Side-chain swaps in an antibody Fv against small archaeal modifier protein 1

The target, small archaeal modifier protein 1: MNWKLFADLAELAGDKHVSVDVEDGATVEDALEALLADRPALEDRVLEDGELRSQINILRNGTNVLTQEEGLETDLEAGDELALFPPVSGG

The starting antibody Fv, heavy and light variable domains: VH: QVQLVQSGAEVKKPGASVKVSCKASGYTFTSPLFHWVRQAPGQGLEWMGRIDIFVDLPKYAPRLQDRVTMTRDTSTSTVYMELSSLRSEDTAVYYCARDEPYTGIAYWGQGTTVTVSS VL: DVVMTQSPLSLPVTLGQPASISCKSSQSLLRLSGNSLLHWFQQRPGQSPRRLIYKASNRDSGVPDRFSGSGSGTDFTLKISRVEAEDVGVYYCMQDRTSSYTFGQGTRLEIK

The predicted pose of the binder on its target:
């Protein structure tokens, strides 16, 4: 499963692209946990008190999973591409 | 097979510093997180802090943050813990530990005894 | 800091009998939708700690199936279905849910 990281997330991770392994039947949440385990420096920017920060955006193949799919429980398929965006600064 | 090998026992006087090393060897799927945990004689385990060796980013237990420094040397696969202004209460076995990906602390070094005495 | 409270602190057990160790946290250890970030370690006399259980209930590789973990949120239990002589040692729960990791006080298991 491939994550693309944007803005300061890429700087914190030290890479724009992070590949993680997930099992068949994995969800977006499983891929997010794998990402945070691989790049722990991301955790404080992505989570607050163990929960996803409200302004973090997650796209699956260009579709926002939090607003247009089943959120973190969205099922993944082989070949899916995931993207993680920080809150837009300036608001 | 992941192995963590620590430097040898140390005897120090109060006010000195000690630097313990932990060399990782063996194996493939490893987290960037190394931890230091100490155990005073007859006491429980105390987490001292961790270092993310990929981005060189430590986090320390609040009780120790003024006296502890954790560093890495990626060329030798070695992490270090330095504790300054030593007191007799710092007498302990110091363990390094490392995460298994996705599951947390899984691998432990053999421990390094540090004795602080006059 | 999250306080981890183990009970009992001393656990004498007859060989072959079950043992149960409780660990309670001062706040929820749940992360996202389901994982409790609570882990169990065994320290045999004179040895480094060894992980038994991760994320409350997942038995680590090479750990005998007589060890099991249960619980969620704040209340957790480690069980040994039939205690063997090699199980003598101190058992610790630990949380890594927060940025400052904390251990329980330890439970000393002895054969009586």
């Amino acid at each position: 499963m491939n994550w693309k990281l944007f803005a300061d997330l890429a700087e914190l991770a030290g890479d724009k692209h992070v590949s993680v392994d997930v099992e068949d039947g994995a969800t977006v949440e499983d891929a997010l946990e794998a990402l945070l385990a691989d790049r722990p420096a991301l955790e404080d920017r992505v989570l607050e008190d163990g929960e996803l920060r409200s302004q973090i955006n997650i796209l699956r193949n260009g579709t926002n999973v939090l607003t247009q799919e089943e959120g973190l429980e969205t099922d993944l398929e082989a070949g899916d591409e995931l993207a993680l965006f920080p809150p837009v600064s300036g608001g | 097979q992941v192995q963590l090998v620590q430097s040898g026992a140390e005897v120090k006087k109060p006010g000195a510093s000690v630097k313990v090393s932990c060399k990782a060897s063996g194996y493939t799927f490893t987290s960037p997180l190394f931890h230091w945990v100490r155990q005073a004689p007859g006491q429980g385990l105390e987490w001292m802090g961790r270092i993310d060796i990929f981005v060189d980013l430590p986090k320390y237990a609040p009780r120790l943050q003024d006296r502890v420094t954790m560093t890495r040397d990626t060329s030798t696969s070695t992490v270090y813990m330095e504790l300054s202004s030593l007191r007799s209460e710092d007498t302990a076995v110091y363990y390094c530990a490392r995460d298994e990906p996705y599951t947390g602390i899984a691998y432990w070094g053999q421990g390094t005894t540090v004795t602080v005495s006059s | 800091d999250v306080v981890m409270t183990q009970s009992p602190l001393s656990l004498p057990v007859t060989l072959g009998q079950p043992a149960s160790i409780s660990c309670k946290s001062s706040q929820s250890l749940l992360r996202l939708s389901g994982n409790s970030l609570l882990h169990w370690f065994q320290q045999r006399p004179g040895q480094s700690p060894r992980r038994l259980i991760y994320k409350a209930s997942n038995r680590d590789s090479g750990v005998p199936d007589r060890f099991s973990g249960s619980g969620s949120g704040t209340d957790f239990t480690l069980k040994i279905s039939r205690v063997e002589a090699e199980d003598v040692g101190v058992y610790y729960c630990m949380q890594d849910r927060t940025s400052s990791y904390t251990f329980g006080q330890g439970t000393r298991l002895e054969i009586k």

The site was a largely helical, strongly acidic face of the target. In the starting design, the light chain met target Glu29, Glu33 and Glu43, along with a loop carrying Leu47, Asp49 and Gly50. The heavy chain covered target Ala34, Ala37, Arg39 and Pro40, and reached Asp44.

Binder residues are labelled heavy or light, and each chain is numbered sequentially rather than by an antibody scheme. All structures and binding effects here were computed, not measured. Each variant was built from the running best and compared with it, beginning with the starting design.

1. Light Arg31Tyr replaced a CDR-L1 arginine that formed salt bridges with target Glu33 and Glu43 and lay against Leu47. Per the model, the swap probably enhanced recognition of the target, and this variant became the running best. The tyrosine rested against the same residues and hydrogen-bonded to target Glu43. Its neighbours adjusted: light Ser33 traded a hydrogen bond with target Glu29 for bonds to Asp30 and Glu33, light Asn35 bonded to target Glu33, and light Leu32 let go of target Gly50 and Glu51. A ring with a polar tip may have suited this partly greasy, partly acidic spot better than a flexible charge.

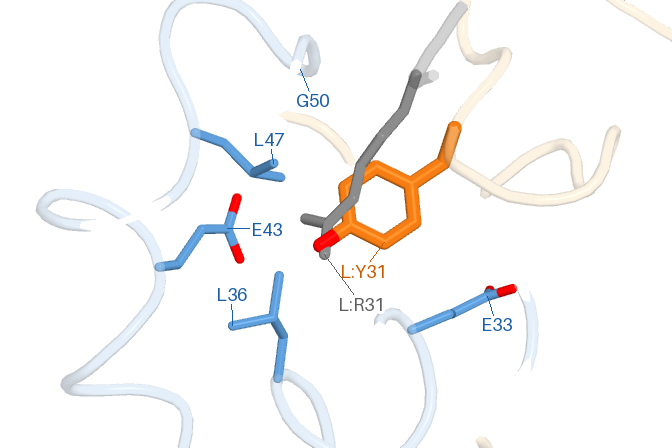
Light Arg31Tyr, with the old side chain in gray, the new one in orange, and target residues including Glu33, Glu43 and Leu47 in blue. Throughout, dashed lines are the polar contacts of just the one model drawn; the description keeps to bonds found in a majority of the models.

2. Light Ser33Lys changed the CDR-L1 serine that hydrogen-bonded to target Asp30 and Glu33 and had a backbone hydrogen bond with Glu29. With this swap, the complex was predicted to form more readily, and the lysine was carried forward. It kept the backbone bond, lay along target Glu29 and formed salt bridges with Asp30 and Glu33. Heavy Tyr102, light Leu32 and light Arg97 gained packing contacts, while light Tyr31 and Asn35 lost touch with target Glu33 and heavy Tyr102 lost a bond to the target Asp21 backbone. Placing a positive charge among clustered carboxylates was the likeliest source of the gain.

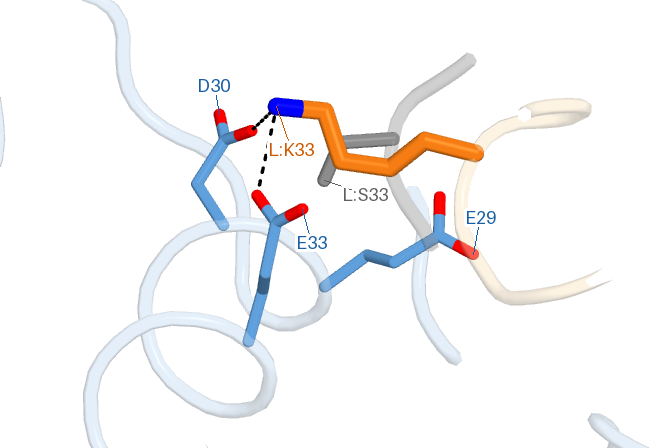
Light Ser33Lys beside target Glu29, Asp30 and Glu33.

3. Light Leu32Glu put an acid in place of the CDR-L1 leucine that nestled against target Leu32, Glu33 and Leu47. In silico, the swap lowered affinity sharply, so the leucine stayed. The model could not place the binder with confidence, leaving no new contacts to read. A carboxylate was presumably a poor match for a patch of leucines ringed by other negative charges.

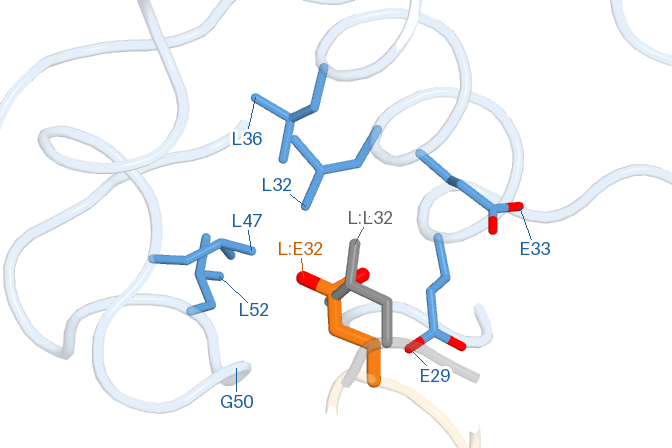
Light Leu32Glu, overlaid on the earlier design's pose, near target Leu32, Glu33 and Leu47.

4. Heavy Phe54Glu exchanged a CDR-H2 ring that leaned on target Gly14 and Arg39. Incorporating it was predicted to reduce affinity greatly, and the running best stood. The glutamate made no lasting contact with the target, although light Tyr31 picked up target Gly50. An acid near an arginine might have been expected to form a salt bridge, but this position seemed to depend on nonpolar packing instead.

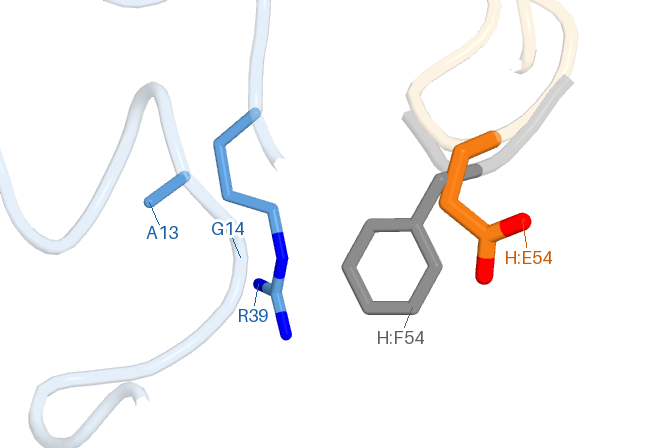
Heavy Phe54Glu with target Ala13, Gly14 and Arg39.

5. Heavy Pro32Asn altered the CDR-H1 proline that sat against target Pro40. The modelled binder was likely far looser than the running best and was set aside. The asparagine made a backbone hydrogen bond with target Asp38, but the contact with Pro40 disappeared. The new bond apparently could not replace the fit between the rings, or perhaps the stiffness that proline gave the loop.

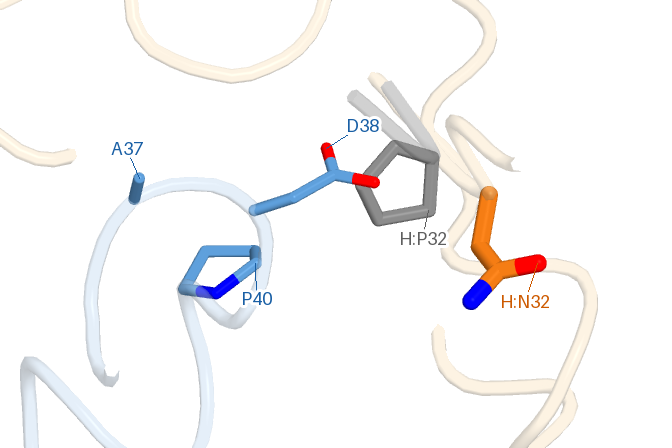
Heavy Pro32Asn next to target Ala37, Asp38 and Pro40.

6. Light Lys55His replaced a CDR-L2 lysine that formed a salt bridge with target Glu33. The swap seemed to hurt predicted binding badly, and the lysine was retained. No reliable arrangement of the complex emerged. Histidine, being shorter and mostly uncharged at neutral pH, probably could not maintain the pairing with the glutamate.

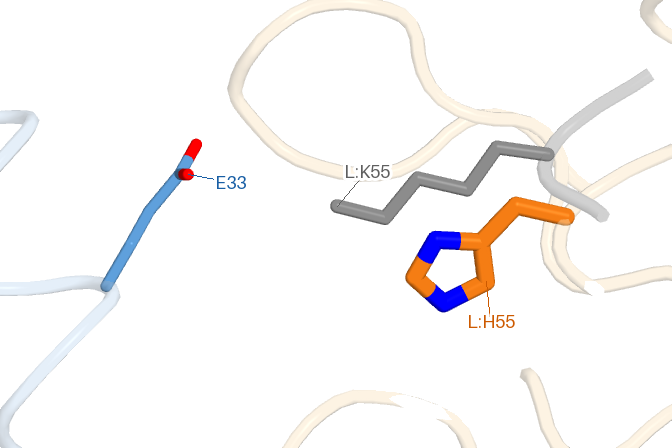
Light Lys55His and target Glu33.

7. Light Leu32Arg returned to the leucine touching target Leu32, Glu33 and Leu47, this time with a positive charge. According to the model, it probably impaired recognition severely, and it was not kept. The binder's position on the target was uncertain. Since both charges had fared poorly here, the loss of hydrophobic contact looked a better explanation than repulsion alone, however acidic the surrounding surface was.

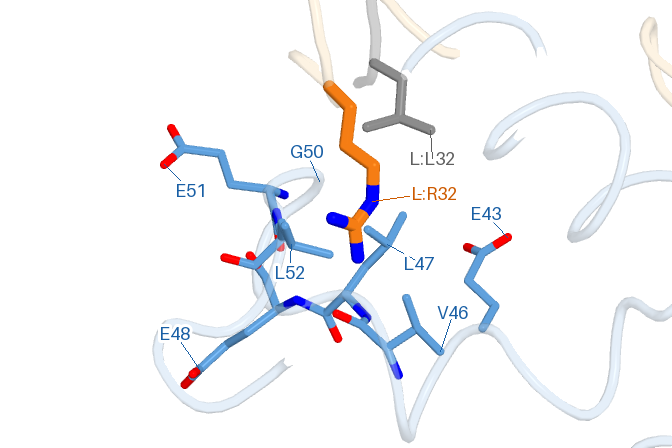
Light Leu32Arg, laid onto the earlier design's pose, near target Glu43, Leu47 and Gly50.

8. Heavy Leu33Lys swapped out a CDR-H1 leucine that, like the proline before it in the chain, pressed on target Pro40. The complex was expected to form much less readily, so the running best was unchanged. The prediction settled on no trustworthy binding geometry. A proline ring offered nothing to pair with an ammonium group, and shielding that charge from water may have been costly.

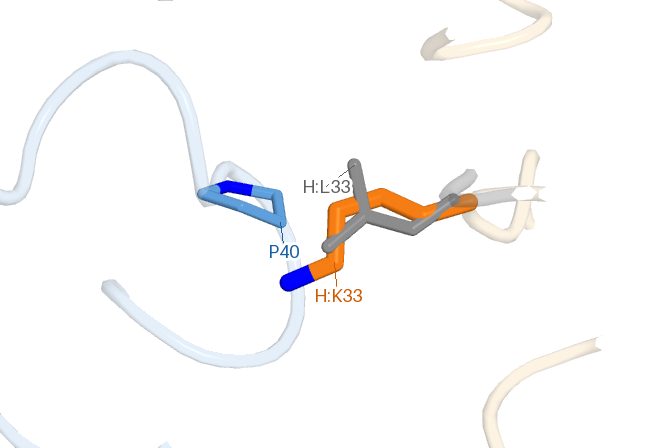
Heavy Leu33Lys, superimposed on the earlier design's pose, beside target Pro40.

9. Heavy Asp52Val changed a CDR-H2 aspartate that only grazed target Pro40 and Ala41. Computed affinity fell steeply, and the aspartate remained. The variant had no dependable docked structure, and the faint original contacts did not explain so large an effect. The aspartate may have helped to shape the binder's own loop.

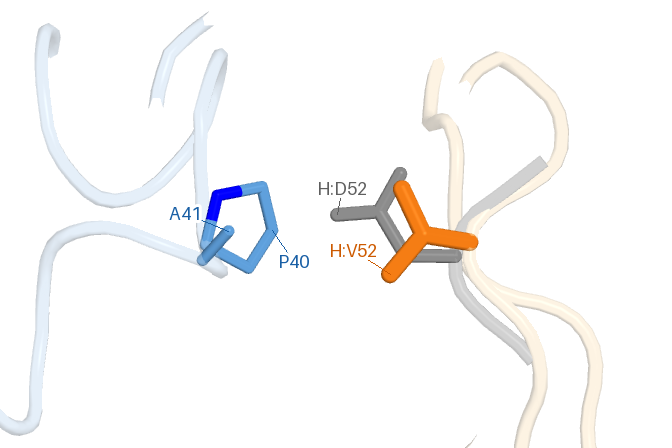
Heavy Asp52Val, placed in the earlier design's pose, with target Pro40 and Ala41.

10. Light Leu32Tyr offered an aromatic ring where leucine met target Leu32, Glu33 and Leu47. Introducing it was predicted to cut affinity by a wide margin, and the variant was dropped. Once more, the binder could not be positioned with any certainty. Tyrosine carried no charge, which suggested that this patch selected for leucine's size and shape as well as its nonpolar character.

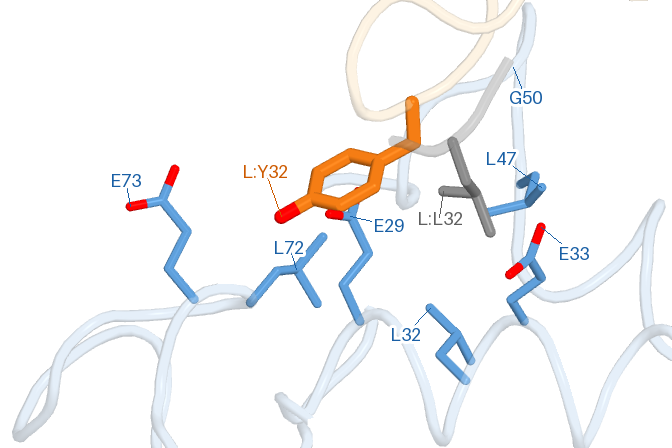
Light Leu32Tyr, overlaid on the earlier design's pose, among target Glu29, Leu32, Glu33 and Leu47.

11. Heavy Phe54Leu put a smaller, branched side chain in place of the ring lying against target Gly14 and Arg39. In the prediction, this binder was likely tighter than the running best, and it took over that role. The leucine held on to target Arg39 and gave up Gly14. No added contact accounted for the gain, though a compact nonpolar group may have settled more comfortably against the arginine.

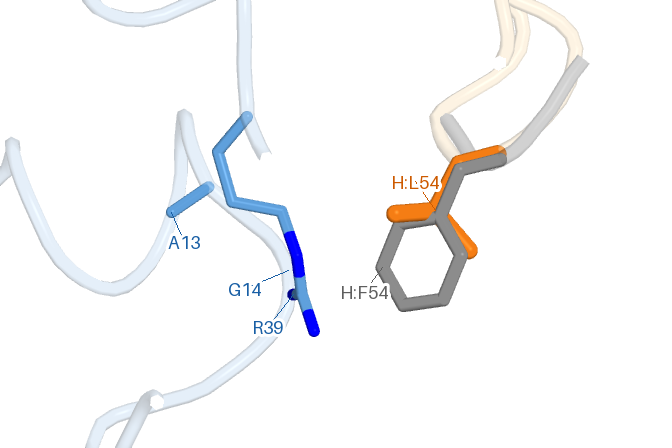
Heavy Phe54Leu with target Ala13, Gly14 and Arg39.

12. Light Tyr31Phe removed the hydroxyl from the tyrosine that hydrogen-bonded to target Glu43 and rested on Glu43 and Leu47. This appeared to do great harm to modelled binding, so tyrosine stayed. The phenylalanine touched target Glu33 and Leu47 but no longer engaged Glu43. Light Leu32 also lost target Leu32 and Leu47, and light Lys33 lost its salt bridge with target Glu33. The hydroxyl probably anchored the ring in a way that positioned the neighbouring stretch of CDR-L1.

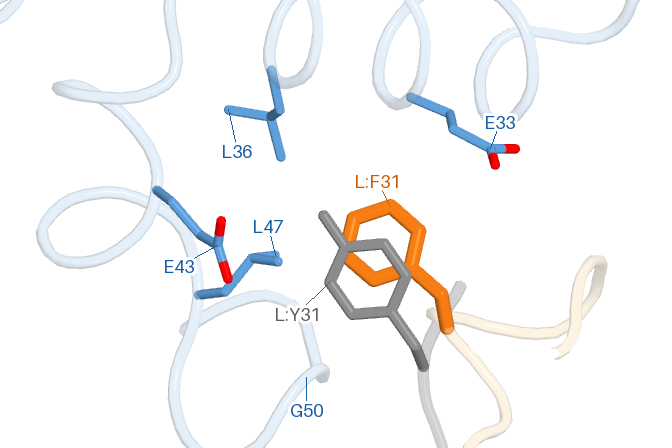
Light Tyr31Phe near target Glu33, Glu43 and Leu47.

13. Light Arg97Ser shortened a CDR-L3 arginine that lay against target Asp49 and hydrogen-bonded to its backbone. Per the model, the swap probably impaired recognition, and it was left behind. The serine merely brushed target Glu43, while light Ser99 gained a hydrogen bond to target Asp44. Serine seemed too short to reach the target's Asp49 loop, and the new bond nearby evidently did not make up the difference.

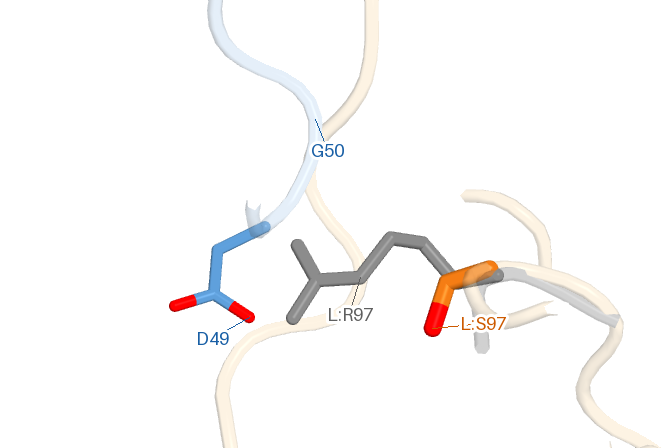
Light Arg97Ser beside target Asp49 and Gly50.

14. Light Arg97Leu gave the same arginine, with its packing and backbone bond at target Asp49, a nonpolar replacement. The complex was predicted to form about as readily as before, and the running best kept its arginine. Leucine preserved the packing without the hydrogen bond, and light Tyr31 gained contact with target Gly50. Neither the charge nor that bond appeared essential here when another side chain could fill the space suitably.

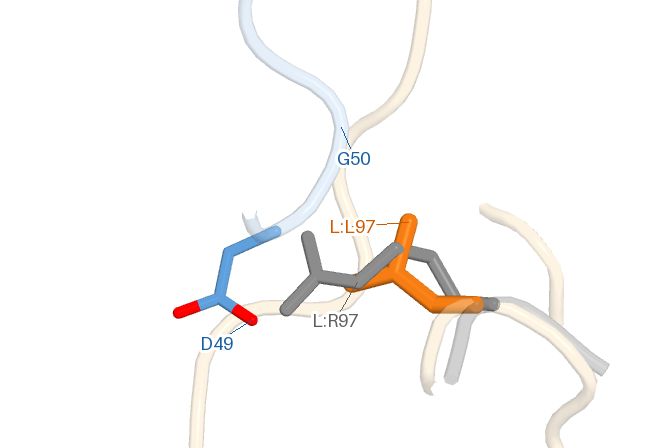
Light Arg97Leu beside target Asp49 and Gly50.

15. Heavy Leu33Gln placed a neutral, polar side chain where leucine touched target Pro40. In silico, affinity dropped a long way, and the swap was discarded. No convincing placement of the binder was found. Taken with the lysine variant, this suggested that charge was not the only difficulty, and that the target's proline needed a hydrocarbon surface to rest against.

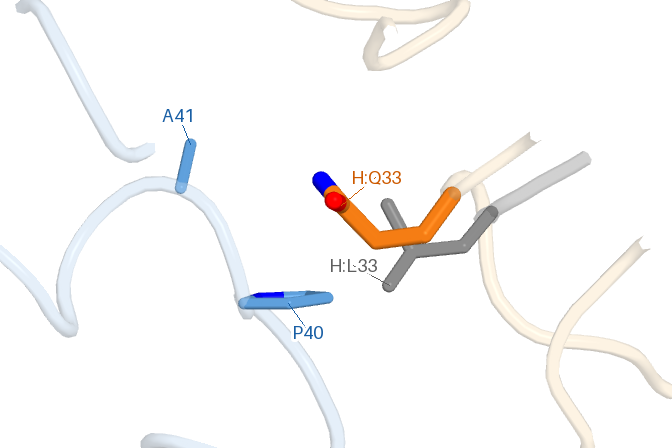
Heavy Leu33Gln with target Pro40 and Ala41.

16. Light Lys33Ser restored the starting serine, removing a lysine that formed salt bridges with target Asp30 and Glu33, lay along Glu29 and Glu33, and had a backbone bond with Glu29. Making this swap was expected to reduce affinity, so lysine was kept. Serine retained the backbone bond and replaced the salt bridges with hydrogen bonds. Light Tyr31 and Asn35 regained target Glu33, but light Leu32 lost target Leu47 and light Arg97 stopped pressing on target Asp49. This largely mirrored the second variant and supported the idea that charge and reach mattered here.

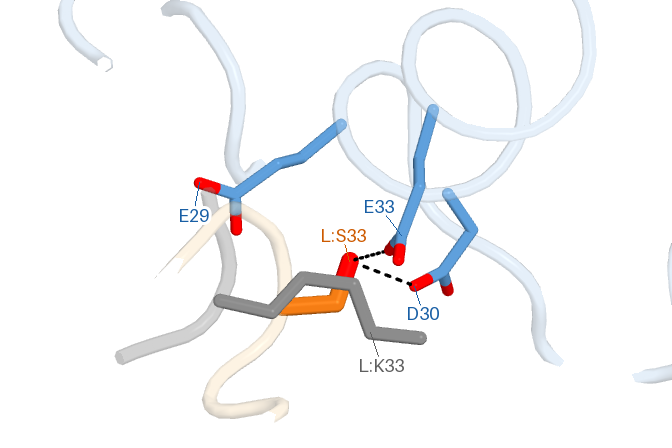
Light Lys33Ser next to target Glu29, Asp30 and Glu33.

17. Light Arg97Lys exchanged one positive side chain for another at the position that contacted target Asp49 and its backbone. The computed binder was likely looser than the running best and went no further. Lysine made the same contacts as arginine, so these did not explain the loss. Elsewhere, light Tyr31 left target Glu43 and touched Gly50, and light Lys33 lost its salt bridge with target Glu33. The cost may therefore have been indirect, arising in CDR-L1.

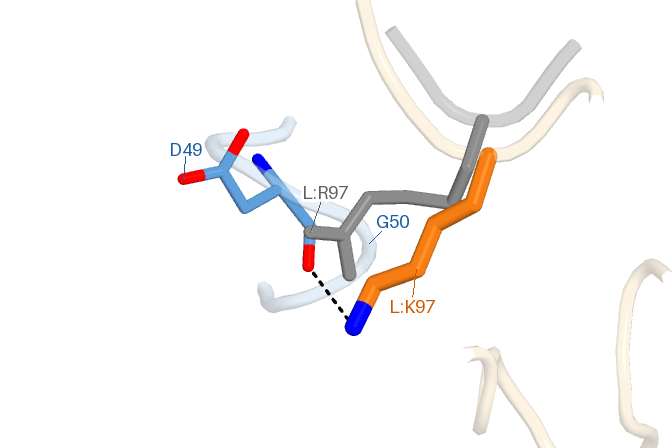
Light Arg97Lys beside target Asp49 and Gly50.

18. Heavy Leu54Trp put the largest aromatic side chain in place of the leucine resting on target Arg39. It seemed to hurt binding severely in the model, and leucine was retained. The tryptophan still touched target Arg39, but the binder shifted on the target. With leucine ahead of both phenylalanine and tryptophan, limited room was a plausible explanation.

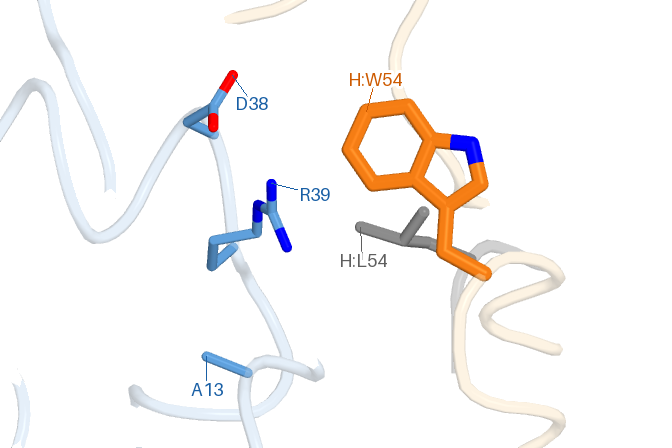
Heavy Leu54Trp with target Ala13, Asp38 and Arg39.

The best design overall carried light Arg31Tyr/Ser33Lys and heavy Phe54Leu. It was predicted to bind far better than the start, and its interface was modelled with confidence.

Its sequence: VH: QVQLVQSGAEVKKPGASVKVSCKASGYTFTSPLFHWVRQAPGQGLEWMGRIDILVDLPKYAPRLQDRVTMTRDTSTSTVYMELSSLRSEDTAVYYCARDEPYTGIAYWGQGTTVTVSS VL: DVVMTQSPLSLPVTLGQPASISCKSSQSLLYLKGNSLLHWFQQRPGQSPRRLIYKASNRDSGVPDRFSGSGSGTDFTLKISRVEAEDVGVYYCMQDRTSSYTFGQGTRLEIK

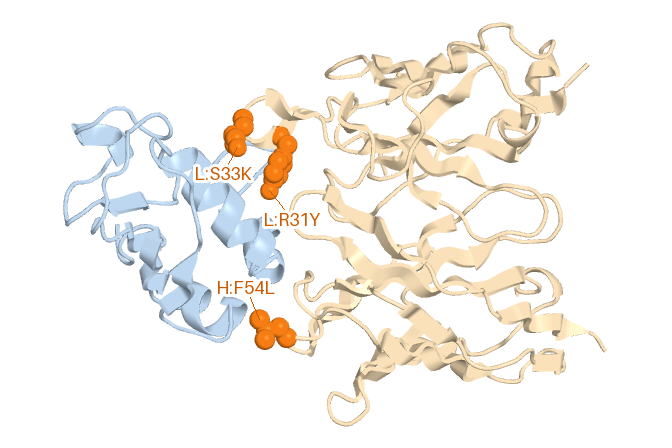
The whole final complex, with the target in pale blue, the binder in pale orange, and the side chains that differ from the start as orange spheres.

On the light chain, the predictions favored a distinct chemistry at each of three adjacent positions. Light 31 called for tyrosine, with its ring against target Leu47 and its hydroxyl available to Glu43. Light 32 called for leucine against target Leu32 and Leu47, and light 33 for lysine paired with target Asp30 and Glu33. Light Lys55 supplied further positive charge at target Glu33. Light 97 accepted arginine or leucine against target Asp49, but did less well with serine or lysine.

On the heavy chain, the predictions favored compact nonpolar side chains: heavy Pro32 and Leu33 around target Pro40, and heavy Leu54 against target Arg39. Heavy Asp52 was preferred to valine despite its slight contact. Heavy Lys59 paired with target Asp44 and heavy Tyr102 covered target Glu33, Ala34 and Ala37, though neither was varied.

The swaps to avoid, by these predictions, were polar or charged residues facing target Pro40, a charge or a tyrosine ring at light 32, an acid or great bulk at heavy 54, and loss of the light Tyr31 hydroxyl or the lysines at light 33 and 55. This acidic target appeared to reward positive charge where it met Asp30 and Glu33, and to want closely fitting hydrocarbon on its nonpolar patches.